# Mutating a nanobody against a Streptomyces regulator

The target is a winged helix-turn-helix transcriptional regulator from an unclassified Streptomyces, possibly just one domain of it. The site considered here spans several helices and neighbouring loops.

Target sequence: MASRRGQETNVCGVTAAISVIDGKWKTSLLWLLESGPQRPGELRRRLPGISEKVLTQALREMTEDDLVHREAHDVLPPKTVYSLTDAGRELSALLGPLSDWGHRRLDRLAEARTAS

Starting nanobody (VHH, 119 residues): QVQLVESGGGLVQAGGSLRLSCAASGYTDDIYLMGWYRQAPGKERELVAGIFLDGSSTYYADSVKGRFTISRDNAKNTVYLQMNSLKPEDTAVYYCAASGGPDYWRRYWGQGTQVTVSS

Modelled complex:
């Protein structure tokens, strides 16, 4: 039975990296935020199908994991903006080659299904 | 496969202007976002400006706000970076980048175009 502590021990680096981008939306959020700071409404509009609750939770978890930075502007109307941290930008850059590998795999699988 | 071709770089005196172009070709139907990054010698590549191709918004680094304008040509998959009031610190290789839709991860880079601003 796993127990929760404030720190990890004996964890594979790859497993640690994957754990901060798990779920359906976090890689897409990293992707969108590479183009600069965005408000939650902008992010939601650019991710069709995400609910406000799911978006808020994903952004909270990413903030806790030091991937995004949340800045609240004291203006009227109130404005909250999310941006990538240095760590988030670094992780996002590493996902590019991984995505290339994944797309080549998808292409191979599609060719195998149509080659019979 | 998407190919990006930058043009418009060169040497210009401080206070001058340049207009960069980036034309996207190939399978561009899923390109959602285009932008410009720059990298000066010994520095990390940084985002300069970005534009969502649905026209919804643009973004600028603080260091270029009010001086640079990103735009797109509706009839082409081409984006432009109008760079005004250039300063020596704007000297860098400028890279065009194009990104696929938000539900999958794909990014393309151009070869880069040199911009040199002399004092």
């Amino acid at each position: 039975m796993a127990s929760r502590r404030g720190q990890e021990t004996n964890v594979c680096g790859v497993t640690a990296a994957i754990s901060v981008i798990d779920g359906k939306w976090k890689t897409s959020l990293l992707w969108l935020l590479e183009s600069g700071p965005q408000r939650p409404g902008e992010l939601r509009r650019r991710l069709p199908g995400i609910s406000e609750k799911v978006l808020t939770q994903a952004l909270r978890e990413m903030t806790e994991d030091d991937l995004v930075h949340r800045e609240a502007h004291d203006v009227l109307p109130p404005k909250t903006v999310y941006s990538l941290t240095d760590a988030g930008r670094e992780l996002s850059a590493l996902l590019g080659p991984l995505s290339d590998w994944g797309h080549r795999r998808l292409d191979r699988l599609a060719e195998a299904r149509t080659a019979s | 496969q998407v190919q990006l071709v930058e043009s418009g770089g060169g040497l210009v005196q401080a206070g001058g202007s340049l207009r960069l172009s980036c034309a996207a070709s190939g399978y561009t139907d899923d390109i959602y976002l285009m932008g410009w990054y720059r990298q000066a010698p010994g520095k990390e590549r940084e985002l300069v400006a970005g534009i969502f191709l649905d026209g919804s918004s643009t973004y600028y680094a603080d260091s270029v706000k009010g001086r640079f304008t990103i735009s797109r040509d509706n009839a082409k998959n081409t984006v432009y970076l109008q760079m005004n009031s250039l300063k020596p610190e704007d000297t860098a290789v400028y890279y065009c980048a194009a990104s696929g839709g938000p539900d999958y991860w794909r990014r393309y880079w151009g070869q880069g175009t040199q911009v040199t601003v002399s004092s």

All structures and outcomes below are model predictions, unverified by experiment. Numbering runs sequentially along each chain, without an antibody scheme. Each step mutates the best nanobody so far, called the baseline; CDR1, CDR2 and CDR3 are its binding loops.

## Step 1: Glycine 100 to serine

Gly100 lies in CDR3 of the starting design, which the model cannot place reliably on the target. Would the serine variant be preferred?

Yes, it is predicted to bind better and becomes the baseline. Ser100 makes no lasting contact, so it may act by restricting the loop's flexibility.

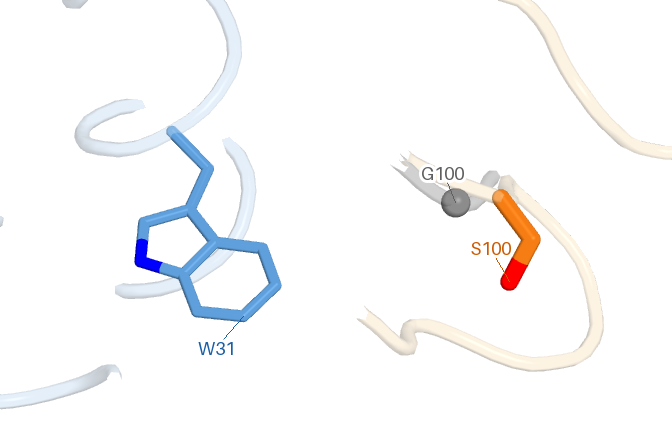
Glycine 100 to serine near target Trp31, with the old side chain gray, the new one orange and target residues blue. The close-ups each come from a single predicted structure, whose polar contacts are dashed; the text counts only contacts that most of the models share.

## Step 2: Serine 99 to lysine

Ser99, in CDR3, has no consistent partner. Does lysine make a better or worse binder?

Neither; predicted binding stays comparable, and the baseline stands. Lys99 forms a salt bridge with target Glu34, lies against Trp31, and hydrogen-bonds to Ser35 and the Trp31 backbone. Binder Trp105 meanwhile leaves target Ser28 and Leu32, perhaps offsetting the gain.

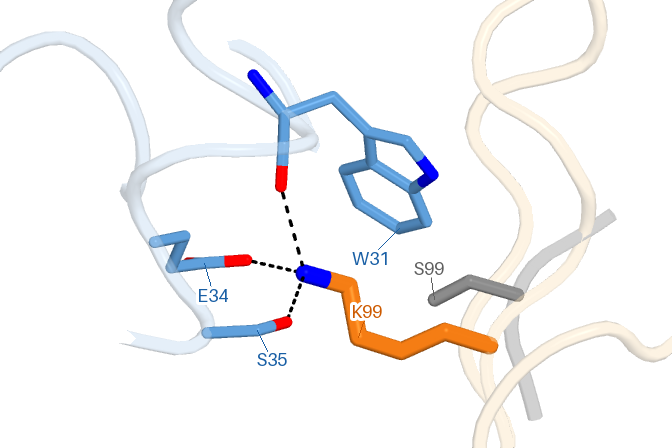
Serine 99 to lysine, with target Trp31, Glu34 and Ser35.

## Step 3: Leucine 33 to histidine and tyrosine 104 to serine

Leu33 in CDR1 rests against target Ser35, while Tyr104 in CDR3 contacts and hydrogen-bonds to target His103. Is the double mutant a stronger or weaker candidate?

Stronger, the model suggests, and both mutations carry forward. His33 keeps its contact and adds a hydrogen bond to the target's Ser35 backbone; Ser104 only grazes target His103. The new bond may help, but this step cannot separate the two mutations.

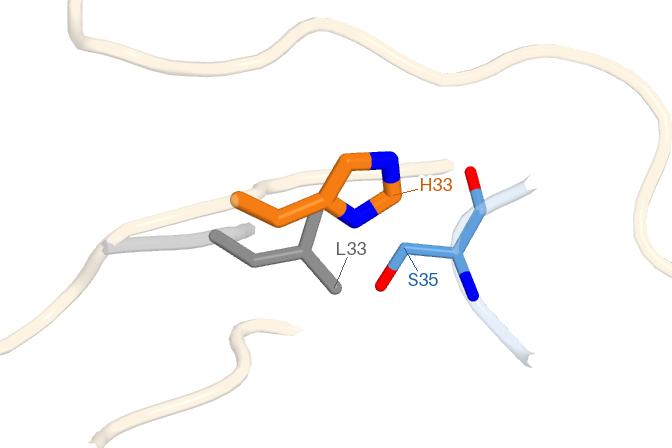
Leucine 33 to histidine, with target Ser35.

## Step 4: Serine 57 to aspartate

Ser57, in CDR2, just brushes target Glu42. How does aspartate change affinity?

Predicted affinity is about the same, so serine stays. Asp57 forms salt bridges with target Arg45 and Arg46 but sits near the like-charged Glu42. Attraction and repulsion may cancel.

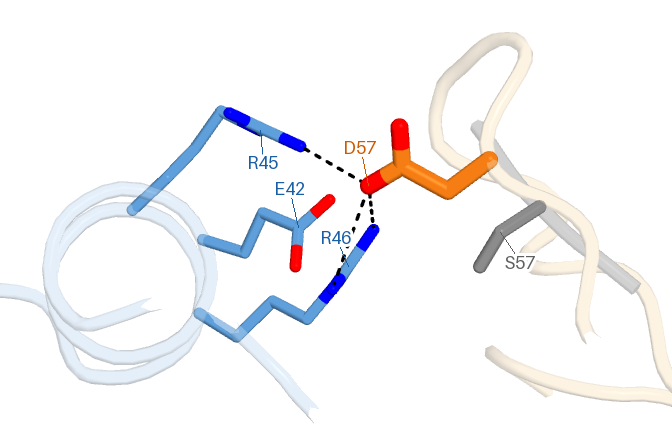
Serine 57 to aspartate, with target Glu42, Arg45 and Arg46.

## Step 5: Phenylalanine 52 to glutamate

Phe52, in CDR2, lies against target Ser35, Gln38 and Arg46. Does glutamate tighten or loosen the modelled complex?

It loosens it and is dropped. Glu52 merely skims target Gln38 and forms no salt bridge with Arg46, so nothing appears to replace the ring's packing.

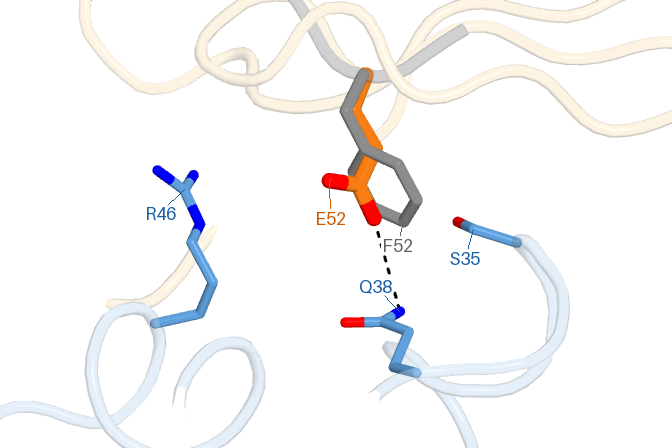
Phenylalanine 52 to glutamate, with target Ser35, Gln38 and Arg46.

## Step 6: Tyrosine 32 to phenylalanine and serine 104 to arginine

Tyr32 in CDR1 touches target Leu32, and Ser104 hardly reaches target His103. Does this pair improve or spoil binding?

It tends to spoil predicted binding, and neither is kept. Phe32 retains its contact, while Arg104 engages target His103, Leu106 and Asp107. These added contacts do not explain the decline, and neither mutation can be singled out.

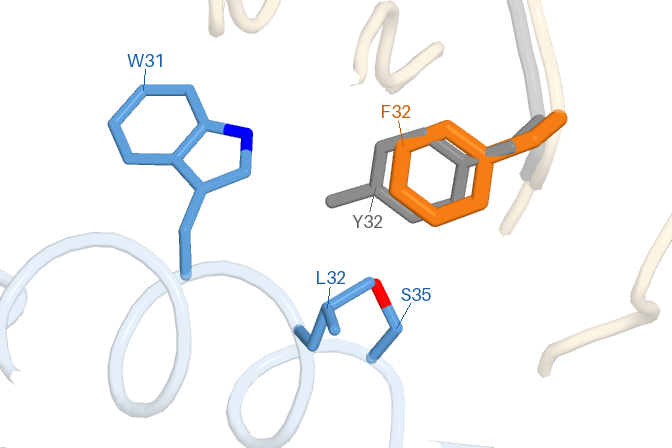
Tyrosine 32 to phenylalanine, with target Trp31, Leu32 and Ser35.

## Step 7: Arginine 107 to phenylalanine

Arg107, in CDR3, rests on target Trp31, hydrogen-bonds to its backbone and forms a salt bridge with Glu34. Would phenylalanine be preferred?

No, the baseline is predicted to bind better. Phe107 still meets target Trp31 but can make neither polar interaction, suggesting that packing alone is insufficient here.

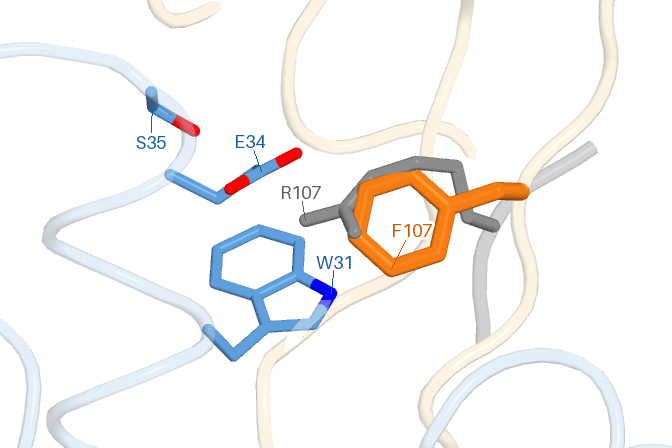
Arginine 107 to phenylalanine, with target Trp31, Glu34 and Ser35.

## Step 8: Serine 57 to leucine and arginine 107 to asparagine

Ser57 grazes target Glu42, while Arg107 holds target Trp31 and Glu34. Is the resulting binder better or worse?

Far worse in the model, so both are discarded. Leu57 only brushes target Pro37, Gln38 and Glu42, and Asn107 scarcely reaches Trp31 or Glu34. Given step 7, losing the arginine probably matters, though leucine may contribute.

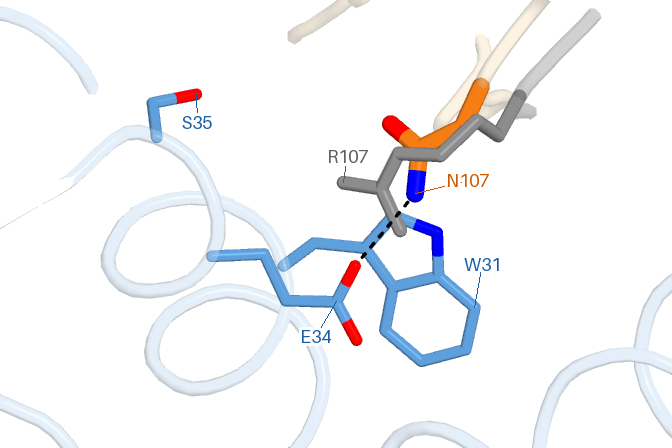
Arginine 107 to asparagine, with target Trp31, Glu34 and Ser35.

## Step 9: Tryptophan 105 to valine

Trp105, in CDR3, spreads across target Ser28, Trp31, Leu32 and Leu47 and hydrogen-bonds to Ser28. Does valine give a stronger or weaker candidate?

Weaker, by prediction, so tryptophan stays. Val105 still touches target Ser28 and Trp31 but loses both leucines and the bond to Ser28. It is probably too small for this largely hydrophobic surface.

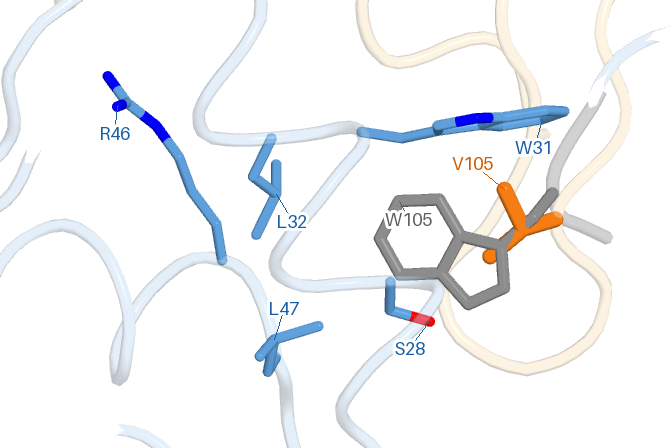
Tryptophan 105 to valine, with target Ser28, Trp31, Leu32, Arg46 and Leu47.

## Step 10: Serine 100 to asparagine

Ser100 has no regular contact with the target. How does asparagine change affinity?

It lowers predicted affinity and is dropped. The backbones of binder Asn100 and Gly101 hydrogen-bond to target Trp31, while binder Trp105 leaves target Ser28. Similar shifts cost nothing overall in step 4, so the contacts offer no clear explanation.

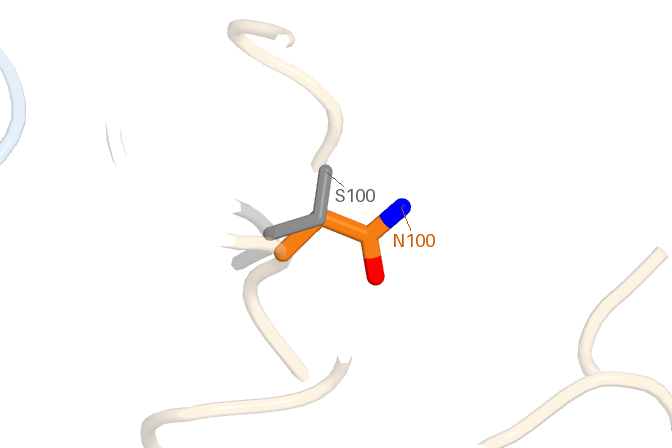
Serine 100 to asparagine, with no target residue close enough to draw.

## Step 11: Phenylalanine 52 to methionine

Phe52 covers target Ser35, Gln38 and Arg46. Does methionine tighten or loosen the complex?

Neither; the modelled complex is about as tight, and phenylalanine stays. Met52 gives up target Gln38 but keeps Ser35 and Arg46. A long, flexible nonpolar chain can apparently stand in for the ring.

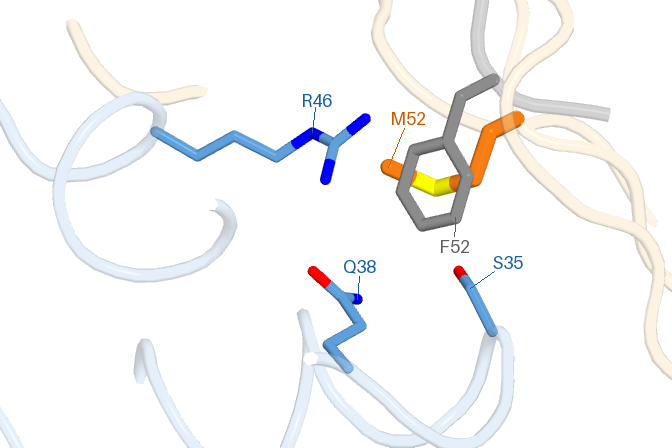
Phenylalanine 52 to methionine, with target Ser35, Gln38 and Arg46.

## Step 12: Histidine 33 to leucine

His33 touches target Ser35 and hydrogen-bonds to its backbone. Does returning to leucine improve or spoil binding?

It is predicted to spoil it, so histidine remains. Leu33 keeps the contact but cannot form the bond, and binder Phe52 slips off target Ser35 and Gln38. This isolates a benefit of His33, probably through that hydrogen bond.

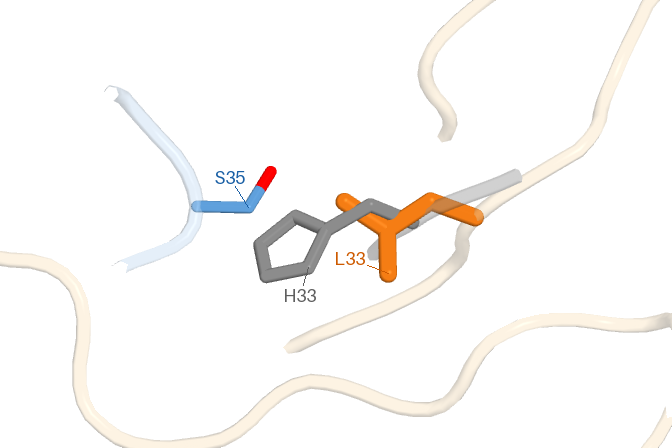
Histidine 33 to leucine, with target Ser35.

## Step 13: Aspartate 30 to serine

Asp30, in CDR1, makes no persistent target contact. Would serine be preferred?

No; neither is predicted to bind better, and the baseline holds. Ser30 also finds no partner, which suggests this position lies outside the interface.

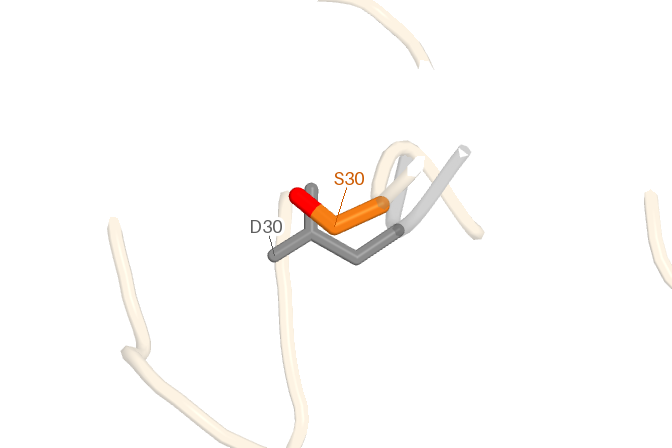
Aspartate 30 to serine, with no target residue close enough to draw.

## Step 14: Arginine 107 to aspartate

Arg107 pairs with target Glu34 and engages Trp31. Does aspartate make a better or worse binder?

A much worse one in the model, and arginine stays. Asp107 holds no stable contact. It is short and shares the charge of target Glu34, which probably repels it.

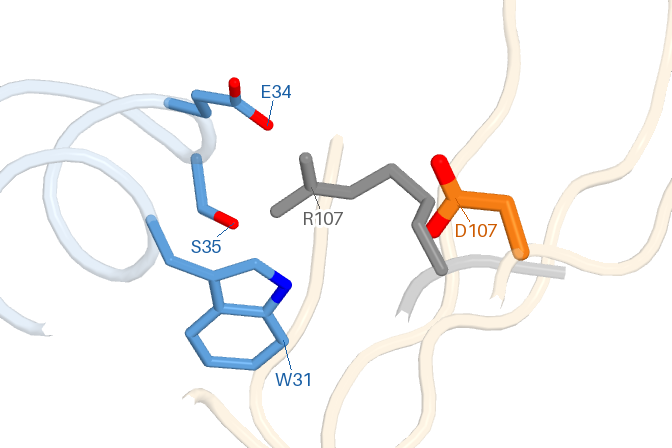
Arginine 107 to aspartate, with target Trp31, Glu34 and Ser35.

## Step 15: Serine 99 to lysine

In the present baseline, Ser99 lightly touches target Ser35. Does lysine give a stronger or weaker candidate here?

Far stronger, the model predicts, and it becomes the baseline. Lys99 engages target Trp31, Glu34 and Ser35 as in step 2, and framework Tyr37 of the binder gains a hydrogen bond to target Glu34. The nanobody now carries His33 and Ser104, so one or both presumably let the lysine pay off.

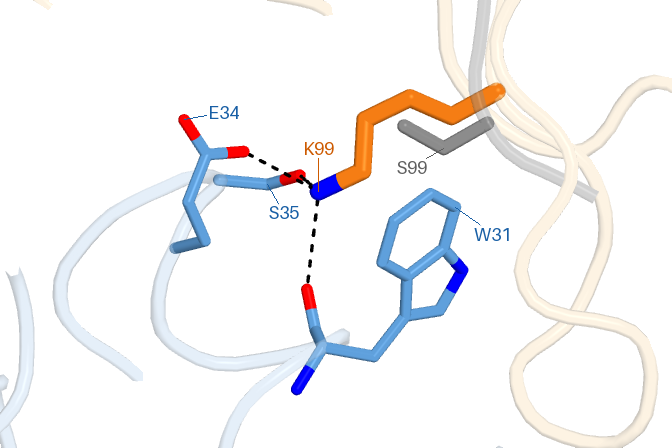
Serine 99 to lysine, with target Trp31, Glu34 and Ser35.

## Step 16: Serine 57 to glycine

Ser57 now hydrogen-bonds to target Arg46. How does glycine change affinity?

It leaves predicted affinity roughly unchanged, so serine stays. Gly57 hardly touches target Arg46, and binder Asp54 loses its salt bridge to it. Binder Ser56 hydrogen-bonds to that arginine instead, possibly compensating.

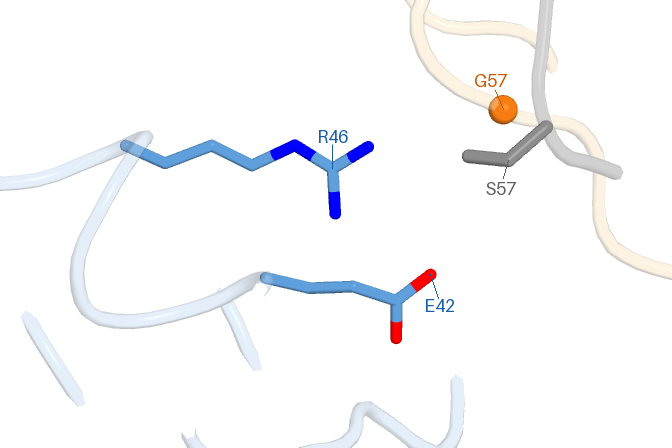
Serine 57 to glycine, with target Glu42 and Arg46.

## Step 17: Tyrosine 32 to aspartate

Tyr32 now leans against target Arg46. Does aspartate tighten or loosen the modelled complex?

Neither, and tyrosine is retained. Asp32 finds no steady partner, while binder Ser56 gains a hydrogen bond to target Arg46. The ring's contact seems dispensable.

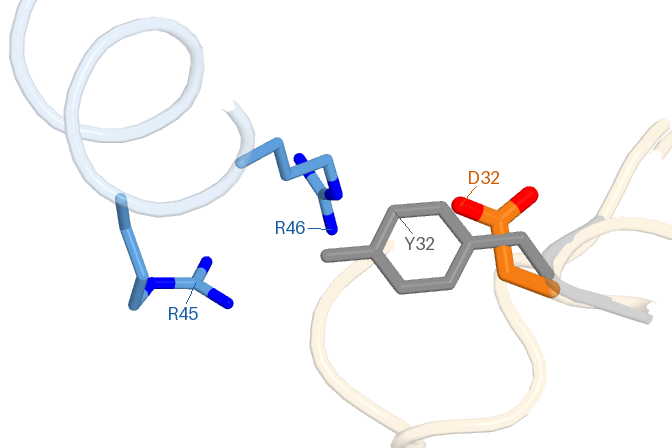
Tyrosine 32 to aspartate, with target Arg45 and Arg46.

## Step 18: Phenylalanine 52 to leucine

Phe52 now spans target Leu32, Ser35, Gln38 and Arg46. Does leucine improve or spoil binding?

It badly spoils predicted binding and is dropped. Leu52 keeps only a glancing contact with target Arg46. Being nonpolar is apparently not enough: branched leucine may lack the reach of phenylalanine or methionine.

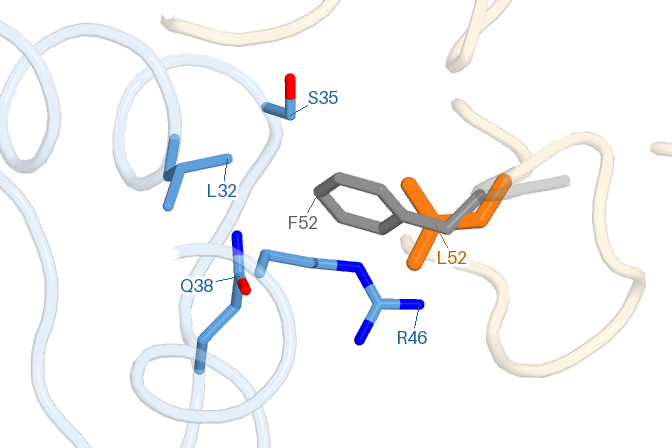
Phenylalanine 52 to leucine, with target Leu32, Ser35, Gln38 and Arg46.

## The resulting design

The best design comes from step 15 and combines leucine 33 to histidine, serine 99 to lysine, glycine 100 to serine and tyrosine 104 to serine. It is predicted to bind far better than the start, with a confidently modelled interface.

Final sequence: QVQLVESGGGLVQAGGSLRLSCAASGYTDDIYHMGWYRQAPGKERELVAGIFLDGSSTYYADSVKGRFTISRDNAKNTVYLQMNSLKPEDTAVYYCAAKSGPDSWRRYWGQGTQVTVSS

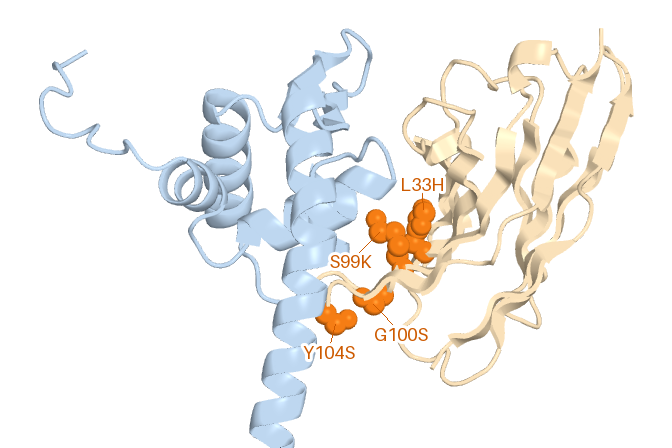
The whole final complex, with the target pale blue, the nanobody pale orange and side chains that differ from the start as orange spheres.

## What this target wants

The predictions favor long, positive side chains facing target Trp31 and Glu34: Arg107, together with Lys99 when His33 and Ser104 are present. They also favor histidine at binder position 33, beside target Ser35, and serine at 100.

For packing, they favor phenylalanine, or probably methionine, at binder position 52, reaching target Ser35 and Arg46, and a large ring at 105. In the final model, binder Trp105 lies against target Thr27, Trp31, Ser92, Leu95 and Ser99, while binder Pro102 covers target Ser28, Trp31, Leu32 and Leu47.

Binder positions 30, 32 and 57 tolerate the single mutations tried. The predictions argue against neutral or acidic residues at 107, glutamate or leucine at 52, leucine at 33, asparagine at 100 and valine at 105.